# Editing a minibinder against a Streptomyces RICIN domain-containing protein

The target is a RICIN domain-containing protein from Streptomyces: MTYTPNTGANQKWNFTRQPDGSYEIVNAESGLCADISGGSTAAGAKVIQWTCHGGANQRWTVVRGQDGTHTVTSVKSGLLLTTASTAAGSPVTQQPDTGSALQHWTIT

The starting minibinder is: DPLRLPNVVEAIPLDDRRVVVVFRYPPDAPVDPDRRYLVVPYERDDAGRYRALDDDGYARDDVDRLIAAARALA

Folding the sequences together gives this model.
Amino acid sequence: MTYTPNTGANQKWNFTRQPDGSYEIVNAESGLCADISGGSTAAGAKVIQWTCHGGANQRWTVVRGQDGTHTVTSVKSGLLLTTASTAAGSPVTQQPDTGSALQHWTIT
Amino acid sequence: DPLRLPNVVEAIPLDDRRVVVVFRYPPDAPVDPDRRYLVVPYERDDAGRYRALDDDGYARDDVDRLIAAARALA
Repeated sequence: MTYTPNTGANQKWNFTRQPDGSYEIVNAESGLCADISGGSTAAGAKVIQWTCHGGANQRWTVVRGQDGTHTVTSVKSGLLLTTASTAAGSPVTQQPDTGSALQHWTIT
Repeated sequence: DPLRLPNVVEAIPLDDRRVVVVFRYPPDAPVDPDRRYLVVPYERDDAGRYRALDDDGYARDDVDRLIAAARALA
């Protein structure tokens, strides 16, 4: 499964489904996992690339909406993967669900 | 096997099926100073496969207490 966010289109992320139905998000170039920095449960905490260890701060629930885009929710915090903007290379954080388009991802 | 992953600084067996692995974020990672260590508990099934439990992501002081407590059980 190949992941392309609505922003940062020059990065390719693979979503790998785990036995419990959650996902690991692996950067295709680095082989590293999307990781909530420091295992934080706080809104605004940064999402970084780091060693894939399977812990809750690297596991995500993915739900497809009616518009075909997806929300991606941290198993650790219950917060949503959110980009700062639609521009390539924008920072990604976890934030409360606001319904924002910045929390809606295209996953193919 | 989580004990063979990079960035492991400590592995503390809790019993014959559970182990707590302490990882350290590198100095250049964008992590708050009090969150540089990440604690991930794992459980091993009968087939030897490890599954991370949901209780992870501790502050530095909590990590020290967890390590000390686990060592006291050994």

Every structure and every effect on binding described here comes from computer prediction rather than measurement.

## Step 1: P30W

Relative to the starting design, P30W is predicted to make a poorer binder. The binder's P30 sits in a loop, resting against target I48 while its backbone hydrogen-bonds to target S37. With tryptophan there, the complex cannot be modelled reliably. The large indole may not fit, or the loop may need proline's rigidity. The starting sequence remains the working design.

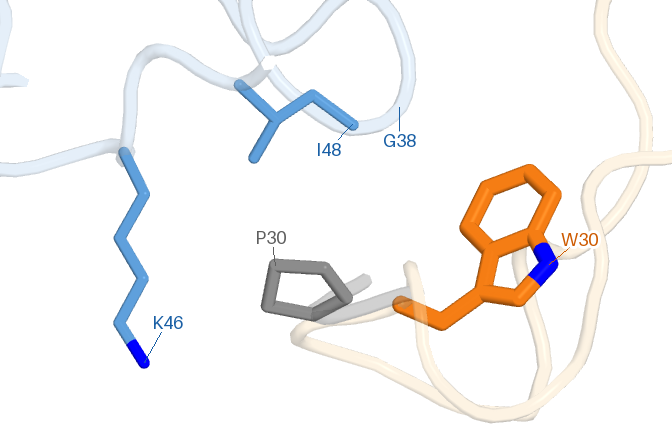
P30W laid onto the earlier pose, with the old side chain in gray, the new one in orange, and target G38, K46 and I48 in blue. Throughout, dashed lines are the polar contacts of just the one model drawn; the text goes by what most predictions agree on, which may be fewer bonds.

## Step 2: P26L

The predicted verdict on P26L is impaired binding. P26, in the same binder loop, lies against target W50, and proline rings generally stack well on aromatic faces. Leucine is also hydrophobic, yet its variant has no dependable placement on the target, which suggests that the ring's shape or backbone restraint matters. P26 stays.

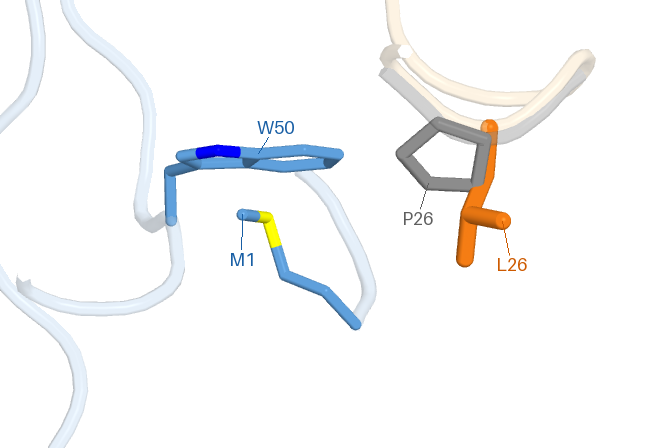
P26L with target M1 and W50.

## Step 3: G57L

With G57L installed, the binder is expected to prove far inferior. G57, in the binder's fifth strand, only grazes target K76, and the leucine variant's binding mode is uncertain. Glycine permits tight spacing and unusual backbone angles, so a bulky replacement could disturb the neighbouring D56, which forms a salt bridge with that lysine. The edit is dropped.

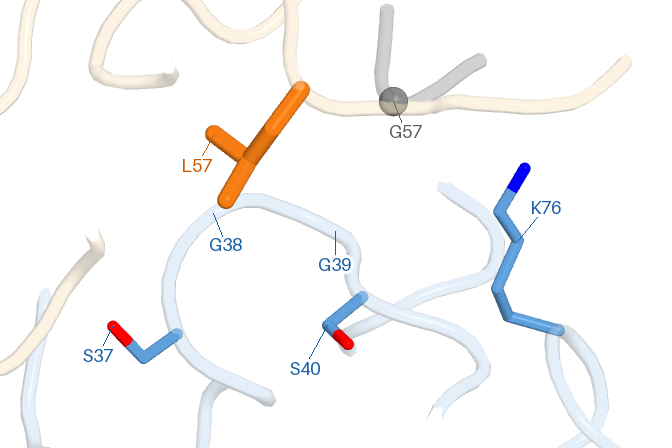
G57L laid onto the earlier pose, with target S37, G38, G39, S40 and K76.

## Step 4: R24F

The model suggests that R24F loosens binding. R24, in the binder's second strand, makes only glancing contact with target W50, and the phenylalanine variant yields no trustworthy complex. So faint a contact does not explain the loss, though the edit might unsettle the flanking F23 and Y25, which both lean on W50. The working design keeps R24.

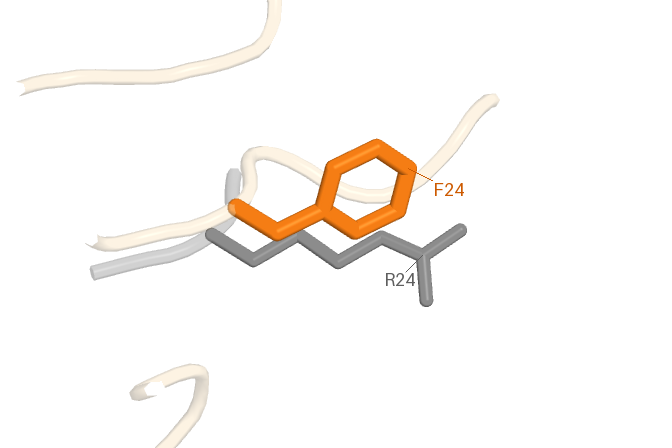
R24F, with no target residue near enough to be drawn.

## Step 5: P13E

If P13E is made, binding is predicted to be far better. Position 13 lies in the binder's first strand, and neither residue keeps a steady contact with the target. Elsewhere, binder N7 now touches and hydrogen-bonds to target T2, and binder Y25 meets target S37, while the salt bridge from binder D54 to target R59 disappears.

The benefit appears indirect. Proline lacks the backbone NH that strands use to pair, so glutamate may allow a more regular sheet behind the binding loops. P13E enters the working design.

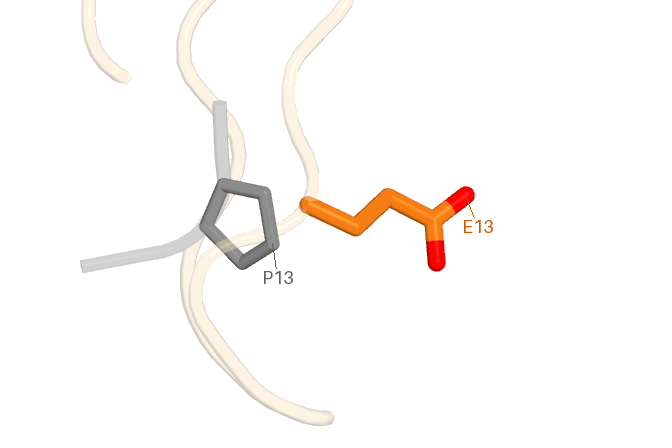
P13E, with no target residue within drawing range.

## Step 6: V63A

Compared with the working design, V63A is predicted to make a much poorer binder. Neither valine nor alanine at this helix position holds a contact with the target. The contacts just gained by binder N7 and Y25 vanish, although binder D54 regains target R59 and binder L38 picks up target N57. Valine may help pack the binder's own fold, a job that the smaller alanine would do less well. V63 stays.

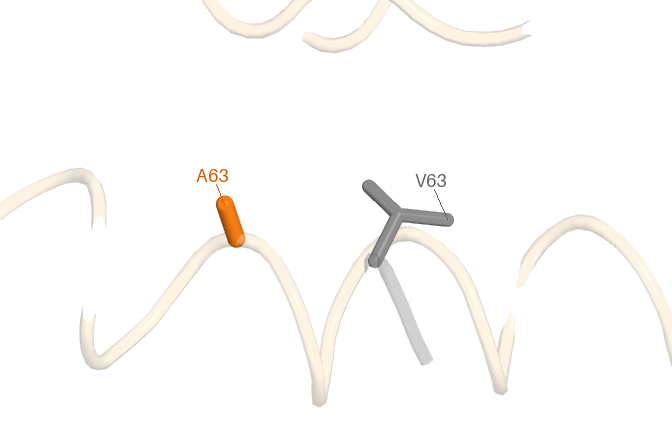
V63A, with the old binder laid onto the new pose and no target residue close enough to show.

## Step 7: P30R

For P30R, the computed verdict is an impaired binder. In the working design, P30 nestles against target Y3, K46 and I48. Arginine keeps the backbone hydrogen bond to target S37 and the contact with K46, but gives up Y3 and I48. Binder N7 also loses target T2, and binder Y25 loses S37.

A positive charge is an awkward neighbour for lysine, but tryptophan fared poorly here too, so the likelier common explanation is a need for a compact, rigid residue. Proline is retained.

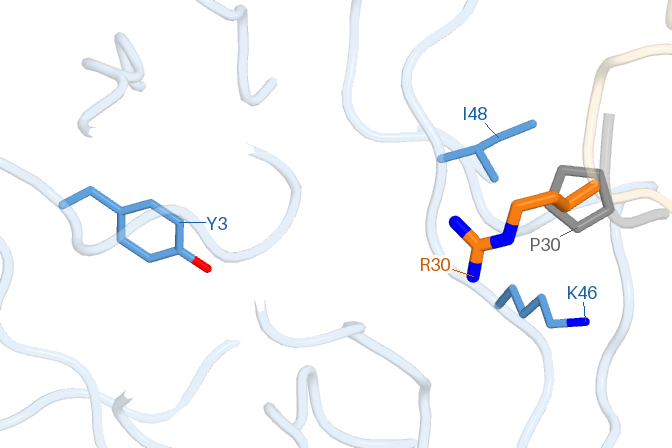
P30R with target Y3, K46 and I48.

## Step 8: L38M

With L38M in place, the binder is expected to be inferior. L38, in the binder's third strand, rests on target H53. Methionine keeps that contact and extends to target G38 and W50. Meanwhile, the salt bridge to target K76 passes from binder D54 to D56, and binder N7 stops packing against target T2.

Touching more of the target does not guarantee a better prediction. Methionine's flexibility may offset its longer reach, and the edit is set aside.

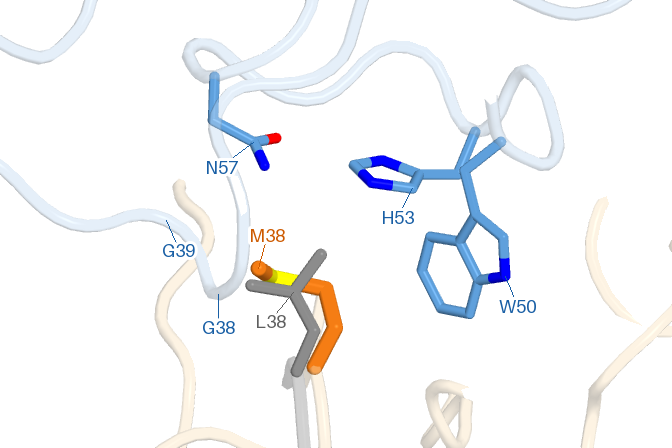
L38M with target G38, G39, W50, H53 and N57.

## Step 9: Y42H

The modelled complex suggests that Y42H greatly loosens binding. Y42, also in the binder's third strand, hydrogen-bonds to the backbone of target H53, whereas histidine scarcely reaches that residue. Binder L5 also loses target T51, and binder N7 loses its hydrogen bond to target T2. Histidine can form hydrogen bonds, but it is probably too short to replace the tyrosine hydroxyl here. Y42 stays.

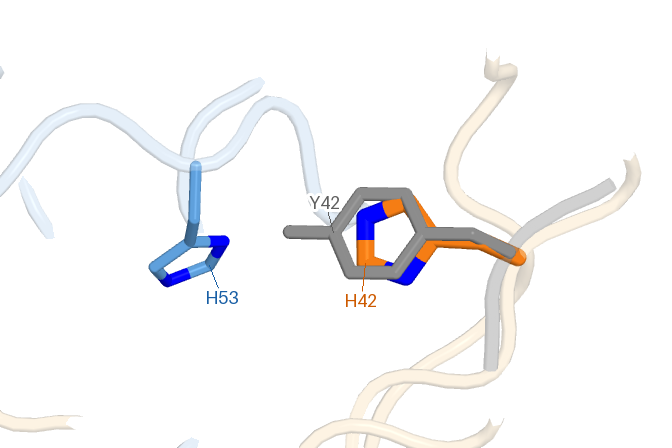
Y42H with target H53.

## Step 10: D28I

If D28I is made, predicted binding is far poorer. D28, in the binder loop between P26 and P30, just brushes target Y3, and the isoleucine variant cannot be positioned with confidence. That light contact hardly accounts for the result. Aspartate often stabilizes turns, whereas β-branched isoleucine suits them poorly, so loop shape may be responsible. The working design is unchanged.

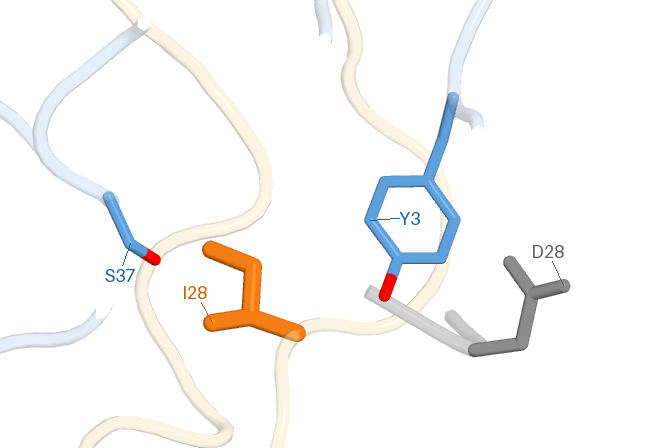
D28I laid onto the earlier pose, with target Y3 and S37.

## Step 11: L38Y

Relative to the working design, L38Y is predicted to make a better binder. Where leucine touches only target H53, tyrosine also lies against target G38, G39 and N57, and hydrogen-bonds to N57. Glycines leave their backbone exposed, which suits a flat ring. Tyrosine's rigidity and polar tip may explain why its added reach helps when methionine's does not.

Nearby contacts shift as well. Binder D56 takes over the salt bridge to target K76 from D54, and binder R35 comes close to that lysine's like charge. Binder A52 loses target G54, and binder D55 loses a hydrogen bond to the N57 backbone. L38Y is carried forward alongside P13E.

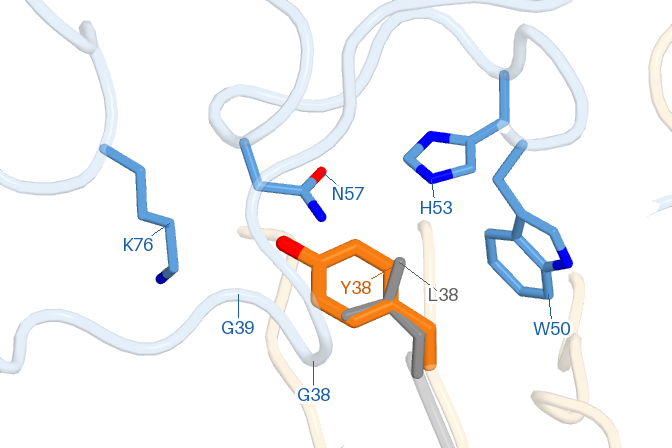
L38Y with target G38, G39, W50, H53, N57 and K76.

## Step 12: D32P

The prediction for D32P is a roughly equivalent binder. D32 sits in a binder loop with no lasting target contact, and proline merely skims target S37. The position appears to tolerate both a stiffer backbone and the loss of a charge. With no clear gain, the working design keeps D32.

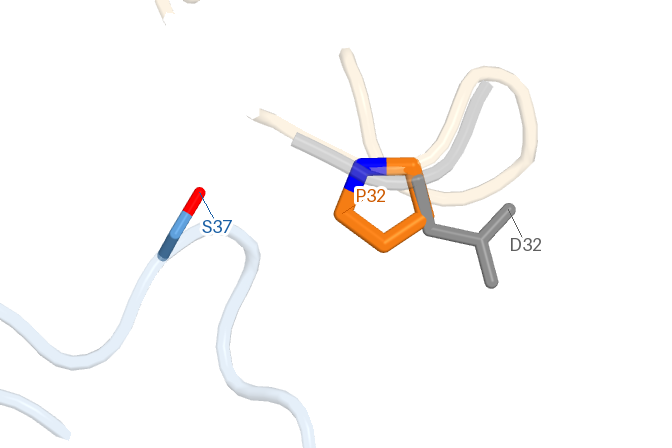
D32P with target S37.

## Step 13: V63A

With V63A installed, now alongside Y38, the binder is again expected to prove far inferior. Position 63 still makes no steady target contact, yet the interface shifts. Binder P26 moves from target Y3 to W50, and binder V31 meets target G38. Binder Y38 loses G38 but gains a hydrogen bond to the target N57 backbone, and binder R35 moves away from target K76.

These exchanges do not readily explain so large a drop. The same result in two backgrounds supports a structural role for valine, which is kept.

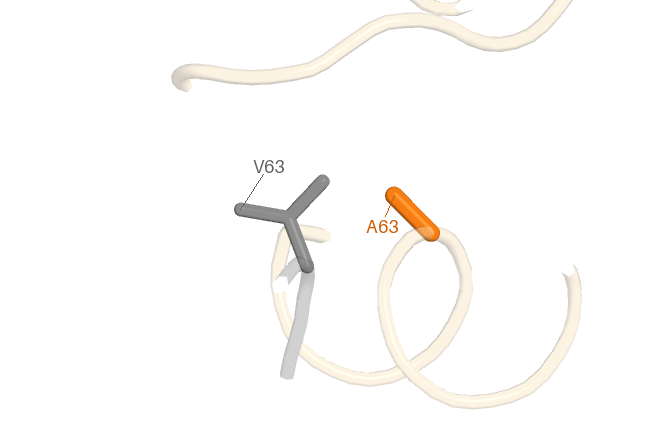
V63A, with no target residue near enough to appear.

## Step 14: P26I

Modelling suggests that P26I sharply loosens binding. In the current working design, P26 rests on target Y3, and the isoleucine variant has no convincing bound arrangement. Leucine and isoleucine have now both fared worse here, so hydrophobicity alone seems insufficient. Proline probably helps set the course of the loop just after binder Y25, and it stays.

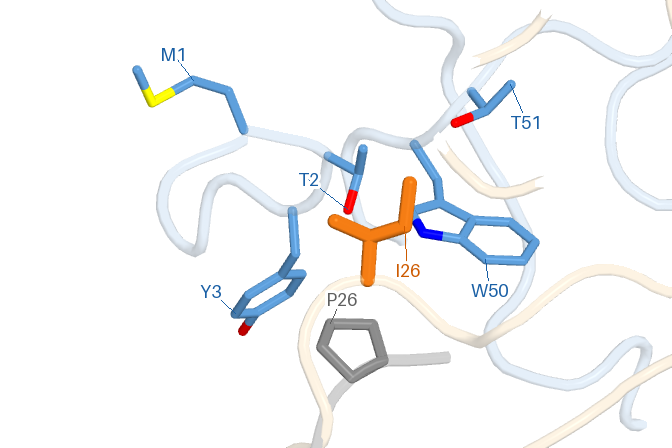
P26I laid onto the earlier pose, with target M1, T2, Y3, W50 and T51.

## Step 15: A29L

If A29L is made, binding is predicted to be better. The binder's loop residue A29 touches target Y3, whereas leucine settles against target I48 and W50. Binder P26 also shifts from Y3 to W50. The larger nonpolar side chain plausibly covers this hydrophobic patch more fully while leaving the loop's prolines intact. A29L joins the working design.

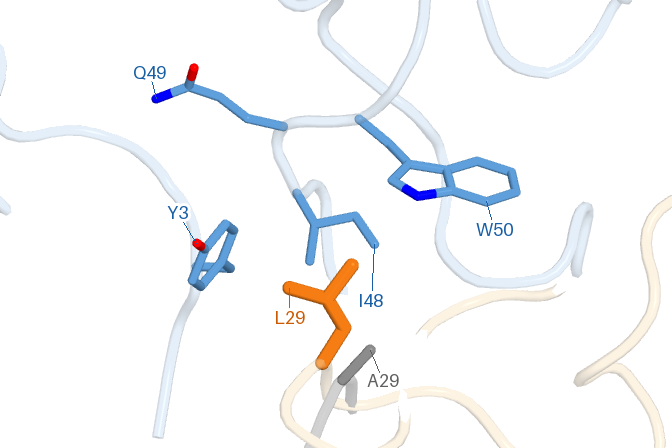
A29L with target Y3, I48, Q49 and W50.

## Step 16: D55H

Against the working design, D55H is predicted to make a much poorer binder. The binder's loop residue D55 fits against target G55 and A56. It hydrogen-bonds to the A56 backbone, and its own backbone bonds to target K76. With histidine, the model finds no reliable complex. A small carboxylate is well suited to accepting a backbone hydrogen bond near a lysine, and a bulkier, mostly neutral ring probably cannot substitute. D55 is retained.

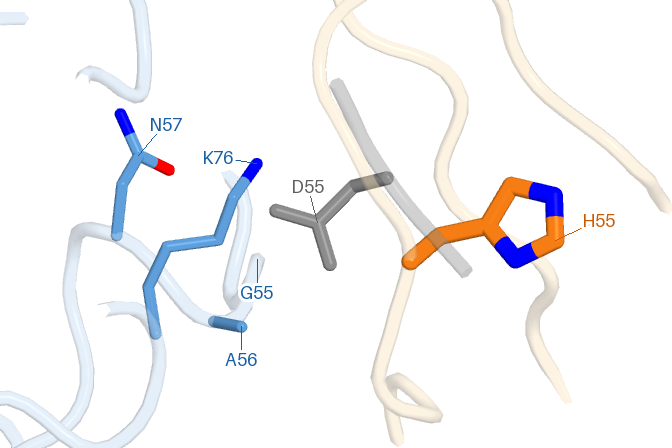
D55H with target G55, A56, N57 and K76.

## Step 17: R35Y

The computed verdict on R35Y is severely impaired binding. From a binder loop, R35 hydrogen-bonds to the backbones of target G38 and G39 and lies against G38 and S40. The tyrosine variant's position on the target is unresolved. Arginine can offer several hydrogen-bond donors to exposed carbonyls, which a single hydroxyl is unlikely to match. R35 stays.

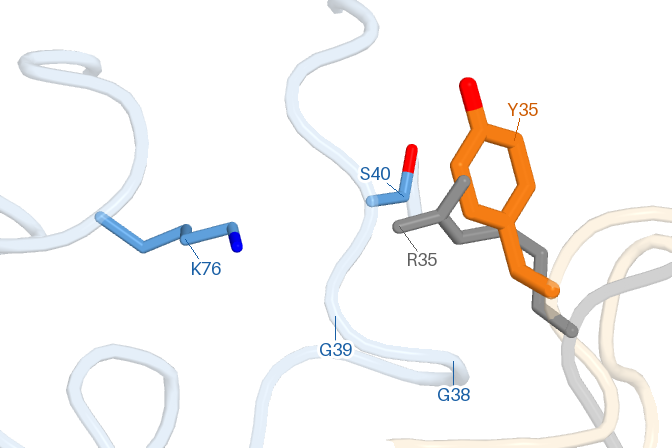
R35Y with target G38, G39, S40 and K76.

## The final design

The best design combines P13E, A29L and L38Y. Its interface is modelled with confidence, and it is predicted to bind far better than the starting design.

Its sequence is: DPLRLPNVVEAIELDDRRVVVVFRYPPDLPVDPDRRYYVVPYERDDAGRYRALDDDGYARDDVDRLIAAARALA

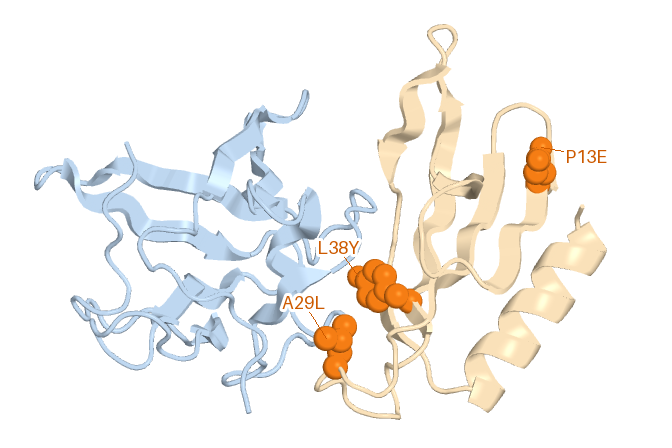
The final complex, with the target in pale blue, the binder in pale orange and the side chains that differ from the start as orange spheres.

## What this target wants from a binder

The predictions favor nonpolar cover over target I48, W50 and H53, supplied by binder L5, F23, Y25, P26, L29, P30, Y38 and V40. Leucine is preferred to alanine at 29, while 26 and 30 do best as prolines.

Around this patch, they favor side chains that reach the target's hydrogen-bonding groups: tyrosine at 38 for target N57, tyrosine at 42 for the H53 backbone, arginine at 35 for the G38 and G39 backbones, and aspartate at 55 for the A56 backbone. Binder Y25 also bonds to target D35, G38 and N57, binder N7 to W50 and T51, and binder D56 pairs with K76, though none of these binder positions is tested by an edit.

Residues with little or no target contact also matter, and the predictions favor glutamate over proline at 13 and valine over alanine at 63. They argue against bulky hydrophobic replacements for binder R24, D28 or G57, against flexible methionine at 38, and against trading the loop prolines or the hydrogen-bonding R35, Y42 and D55 for residues of a different shape.